# Fitting a minibinder to an AMMECR1 domain

The surface this binder covers runs across several strands of the target, the neighbouring helices and a loop containing two prolines. The target is an AMMECR1 domain-containing protein from Candidatus Marsarchaeota group 2, and the minibinder has 63 residues.

Target sequence: MGIELARYAKRKVASALGQRVDATPIIVEGRSVDGAFVTITIENNLRGCMGYVGVRQPLLKAVERAAMAAAFEDPRFPPLRSGELPLSVFEVTLLGPLRPLASRAPQELAASIQLGVHGLLVRRMGFSGLLLPQVAVEYGWGASEFLSQTCLKAGLPEDCWCQPDTEVYLFEGKWFSESG

Starting binder: MSEEYKKRIVELVKKHGLKVDPSADIEILNFFVEDGKVNVVLIEKDKNGKRIPKSLKFPSKLQ

All structures here, and all gains or losses in binding, are computed rather than measured. Each mutant is made from the current lead, the best binder so far, and compared with it.

## The binder's strands and their surroundings

Problem: What verdict would you give valine 41 to threonine with phenylalanine 58 to tyrosine?

Solution: Very favourable; predicted binding rises sharply, and this mutant becomes the current lead. On the binder's second strand, Val41 rests against target Phe127 and Ala154. Threonine, similar in shape but bearing a hydroxyl, trades the Phe127 contact for a hydrogen bond to the backbone of target Ser128. Binder Tyr58 only grazes target Pro75, though this pair alone cannot assign credit.

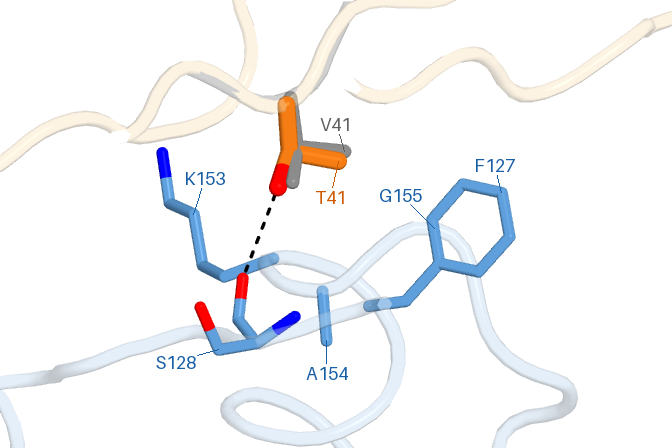
Valine 41 to threonine near target Phe127, Ser128 and Ala154, with the old side chain gray, the new one orange and target residues blue. These views use one predicted model apiece and draw its polar contacts as dashes; only those that persist from model to model count as bonds in the text.

Problem: Is binding impaired by valine 33 to phenylalanine with tyrosine 58 to isoleucine?

Solution: Yes, severely, in the prediction. Val33, on the binder's first strand, pairs backbone to backbone with target Gly51 and Val53 and touches Tyr52. The mutant cannot be placed reliably. A bulky ring may disrupt the pairing, but the other mutation could contribute.

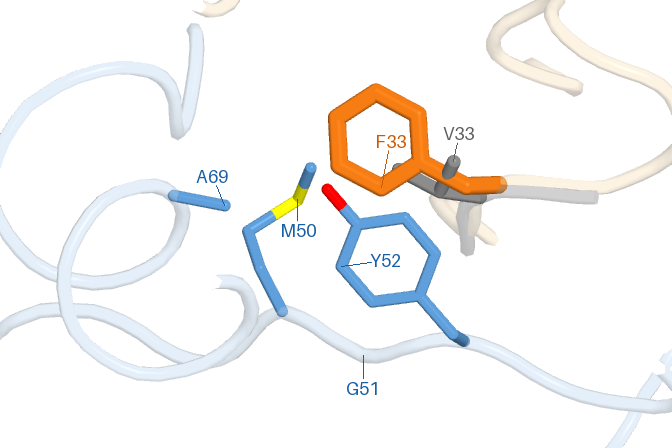
Valine 33 to phenylalanine beside target Met50, Gly51 and Tyr52.

Problem: How do arginine 8 to tryptophan and phenylalanine 32 to asparagine affect recognition of the target?

Solution: Predicted recognition suffers greatly, and no dependable binding arrangement emerges. In the lead, binder Phe32 nestles among target Phe37, Val53, Leu121 and Leu130, a greasy patch ill suited to polar asparagine. Arg8, in the binder's helix, holds target Phe77 and Pro78, so either loss could matter.

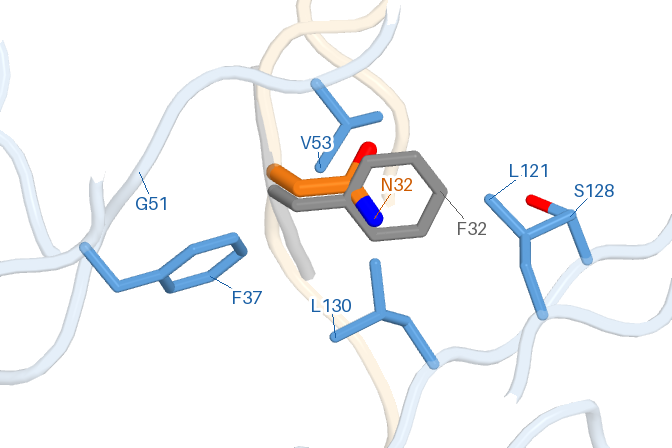
Phenylalanine 32 to asparagine among target Phe37, Val53, Leu121 and Leu130.

Problem: How does leucine 12 to isoleucine with asparagine 30 to serine stack up against the current lead?

Solution: Behind it on predicted binding. Binder residue 12 touches target Pro75 either way. On the first strand, Asn30 hydrogen-bonds to the backbone of target Leu130, whereas the shorter serine bonds to those of Ser128 and Lys153. Lost packing against target Gly129 and Leu130 may outweigh the new bonds.

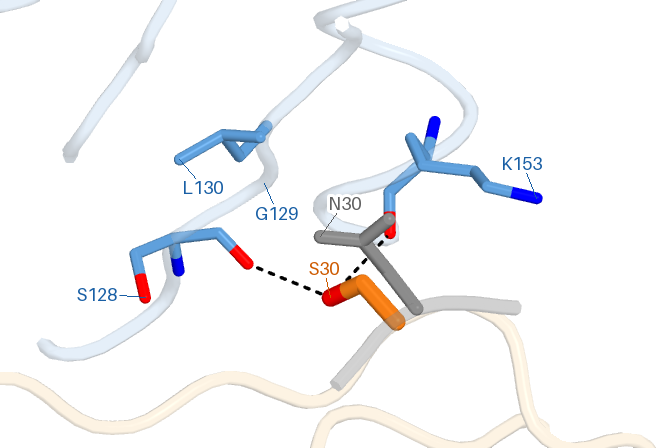
Asparagine 30 to serine near target Ser128, Leu130 and Lys153.

Problem: Should leucine 29 to tyrosine with serine 60 to lysine be considered a downgrade?

Solution: Yes, a predicted downgrade. Binder residue 29 keeps its backbone hydrogen bond to target Lys153. In the binder's tail, Ser60 merely brushes target Tyr52, while lysine forms a salt bridge with target Glu73. The cost may lie elsewhere: binder Leu62 leaves target Met68 and Glu73, and binder Phe31 leaves target Arg76.

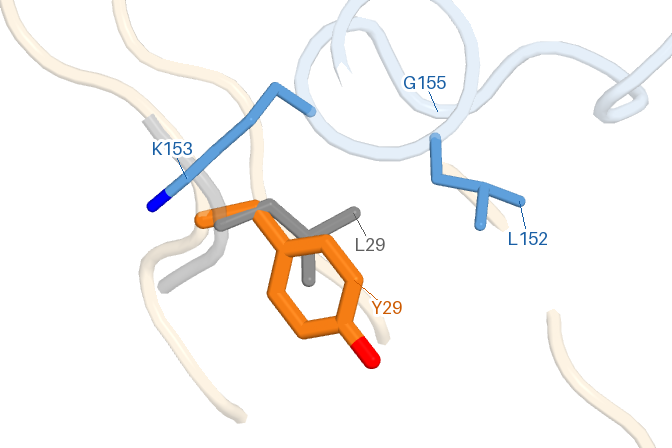
Leucine 29 to tyrosine beside target Leu152, Lys153 and Gly155.

Problem: What is your verdict on threonine 41 to valine?

Solution: Unfavourable; predicted binding goes down. Valine regains target Phe127 but loses the bond to Ser128, and binder Leu62 slips off target Met68. Because binder Tyr58 stays, this isolates a benefit from threonine, probably through its hydroxyl.

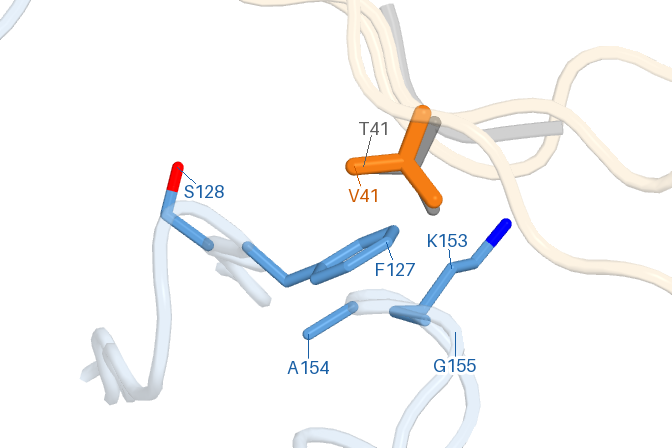
Threonine 41 to valine near target Phe127, Ser128 and Ala154.

## The binder's tail and third strand

Problem: Does serine 60 to arginine impair binding?

Solution: Yes, modelled binding weakens. Where serine hardly reaches target Tyr52, arginine lies against it, hydrogen-bonds to it and forms a salt bridge with target Glu73. As with lysine, binder Leu62 loses target Met68 and Glu73, suggesting that a long, positive side chain here displaces it without offering it another seat.

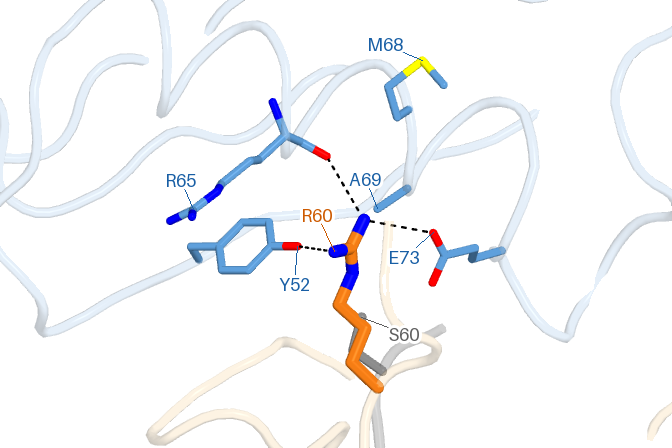
Serine 60 to arginine near target Tyr52, Met68 and Glu73.

Problem: What does lysine 57 to arginine do to recognition?

Solution: Recognition is predicted to suffer. The third-strand lysine skims target Gly126, while arginine presses against it and bonds to its backbone. These contacts do not explain the decline.

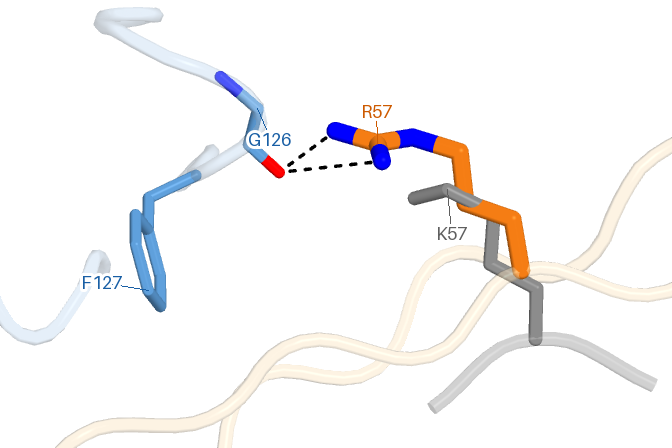
Lysine 57 to arginine beside target Gly126 and Phe127.

## The binder's sheet

Problem: Where does phenylalanine 32 to leucine with glutamate 34 to glutamine stand against the current lead?

Solution: Far behind in predicted binding, with no trustworthy placement. Leucine offers the target's greasy patch less surface than phenylalanine, and neutral glutamine cannot keep glutamate's salt bridge to target Arg123. Either or both may be responsible.

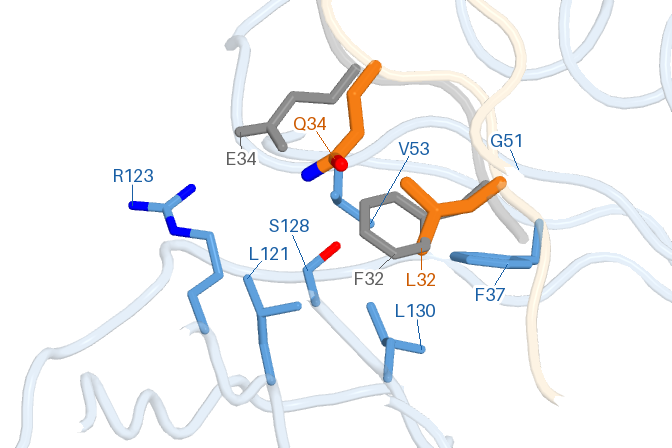
Phenylalanine 32 to leucine and glutamate 34 to glutamine near target Phe37, Val53 and Arg123.

Problem: Is isoleucine 28 to phenylalanine with leucine 29 to alanine a downgrade?

Solution: Yes, a large one in the prediction. Binder Ile28 touches target Pro75 and Arg76, but phenylalanine keeps only Arg76. Alanine retains the contacts with target Lys153, and binder Arg51 gains a bond to the backbone of target Leu152. A poorer fit at the proline or alanine's smaller surface may account for the drop.

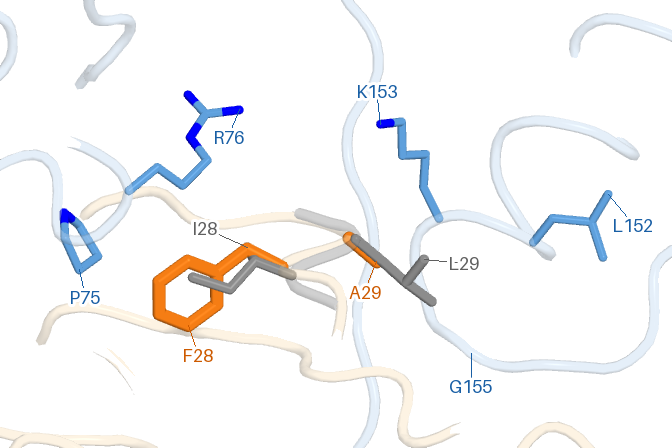
Isoleucine 28 to phenylalanine and leucine 29 to alanine near target Pro75, Arg76 and Lys153.

Problem: How would you judge phenylalanine 31 to isoleucine?

Solution: Favourable; predicted binding goes up, and this mutant becomes the current lead. Isoleucine keeps target Met50 and Pro75 while giving up Asp74 and Arg76, and binder Lys57 gains a bond to the backbone of target Gly126. Beta-branched side chains suit strands, which may explain why the smaller residue does better.

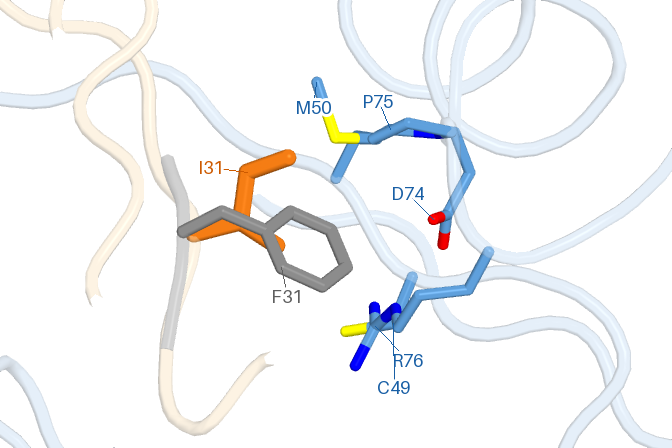
Phenylalanine 31 to isoleucine near target Met50, Asp74, Pro75 and Arg76.

Problem: Is binding impaired by valine 38 to serine with isoleucine 52 to threonine?

Solution: Not at all; predicted binding is enhanced, and both mutations are kept. Val38, on the second strand, only grazes target Met50, and neither new residue makes lasting contact. Binder Leu62, however, exchanges target Met68 and Glu73 for Gly51, Tyr52 and Arg65. The benefit may be indirect and cannot be assigned to either mutation.

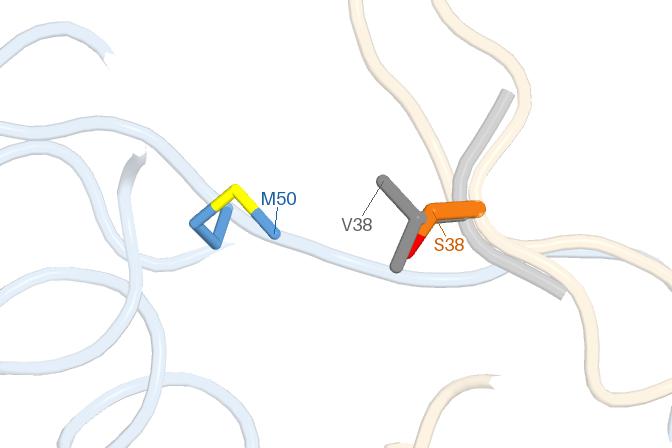
Valine 38 to serine near target Met50.

## The binder's helix and the target's proline loop

Problem: How does arginine 8 to phenylalanine affect recognition?

Solution: Predicted recognition suffers badly. Arginine hydrogen-bonds to the backbones of target Pro75 and Phe77 and lies along Phe77 and Pro78. Phenylalanine touches only Pro75, and its ring cannot supply those bonds, the likely reason for the loss.

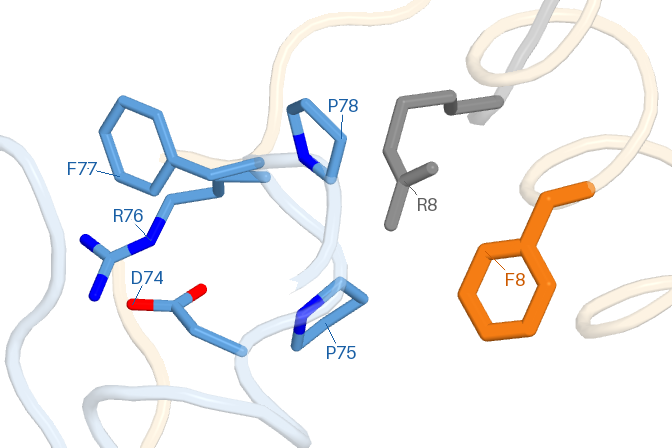
Arginine 8 to phenylalanine beside target Pro75, Phe77 and Pro78.

Problem: How does isoleucine 9 to leucine with glutamate 34 to lysine compare with the current lead?

Solution: It trails in computed binding. Binder residue 9 loses a faint contact with target Pro75. On the first strand, lysine still touches target Val53 and adds Leu98, but replaces the salt bridge to Arg123 with a like charge. Repulsion is a plausible cause, though not isolated here.

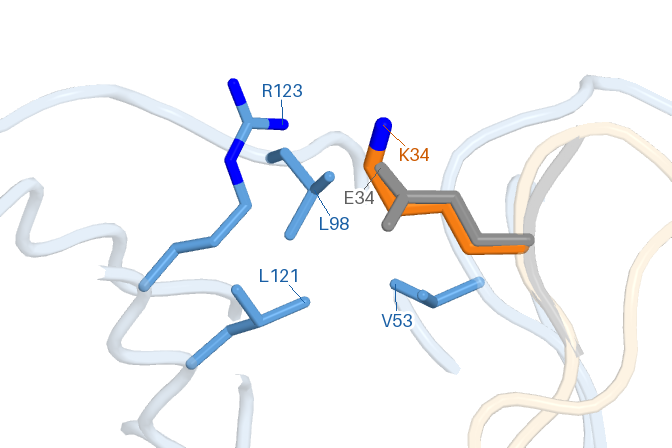
Glutamate 34 to lysine near target Val53, Leu98 and Arg123.

Problem: Would you count tyrosine 5 to phenylalanine with arginine 8 to lysine as a downgrade?

Solution: Yes, a steep predicted downgrade. Binder Tyr5 touches target Arg76, and phenylalanine spreads across Pro75 to Pro78. Lysine, however, keeps none of arginine's hold on that loop, suggesting that positive charge alone is insufficient, although both mutations may contribute.

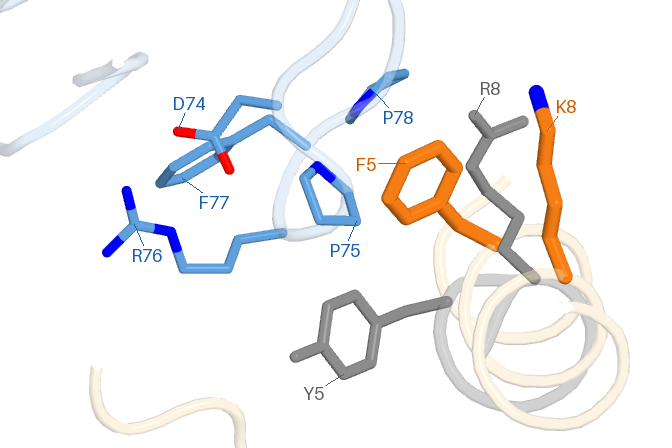
Tyrosine 5 to phenylalanine and arginine 8 to lysine beside target Asp74 to Pro78, with the old binder laid onto the new pose.

## The whole interface

The best design carries phenylalanine 31 to isoleucine, valine 38 to serine, valine 41 to threonine, isoleucine 52 to threonine and phenylalanine 58 to tyrosine. It is predicted to bind far better than the start, with a confidently modelled interface.

Final binder: MSEEYKKRIVELVKKHGLKVDPSADIEILNIFVEDGKSNVTLIEKDKNGKRTPKSLKYPSKLQ

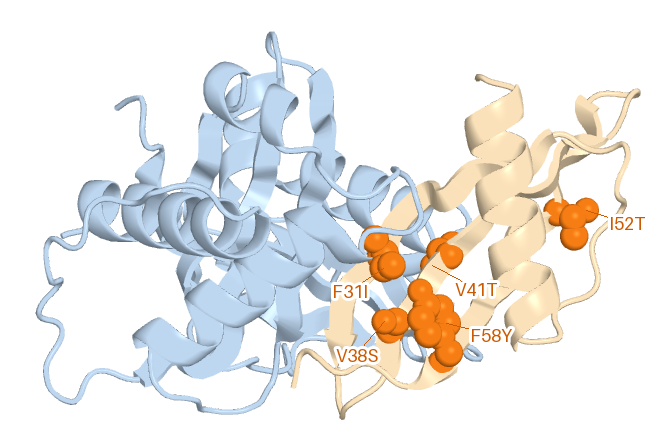
The final complex, with the target pale blue, the binder pale orange and side chains that differ from the start as orange spheres.

The predictions favour a binder whose first strand pairs with the target's backbone through Val33. Along that strand, they favour Phe32 in the hydrophobic patch, acidic Glu34 opposite target Arg123, and branched Ile28 and Ile31 against target Pro75. They also favour polar binder side chains that reach the target's backbone: Arg8 at the proline loop, Asn30 at Leu130 and Thr41 at Ser128. The evidence is clearest for binder positions 8, 31 and 41, each changed alone.

They disfavour long, positive side chains at binder position 60 and arginine at 57, despite the added contacts. Paired mutations also caution against aromatic rings at 28 or 33, smaller residues at 30 or 32, and losing the negative charge at 34.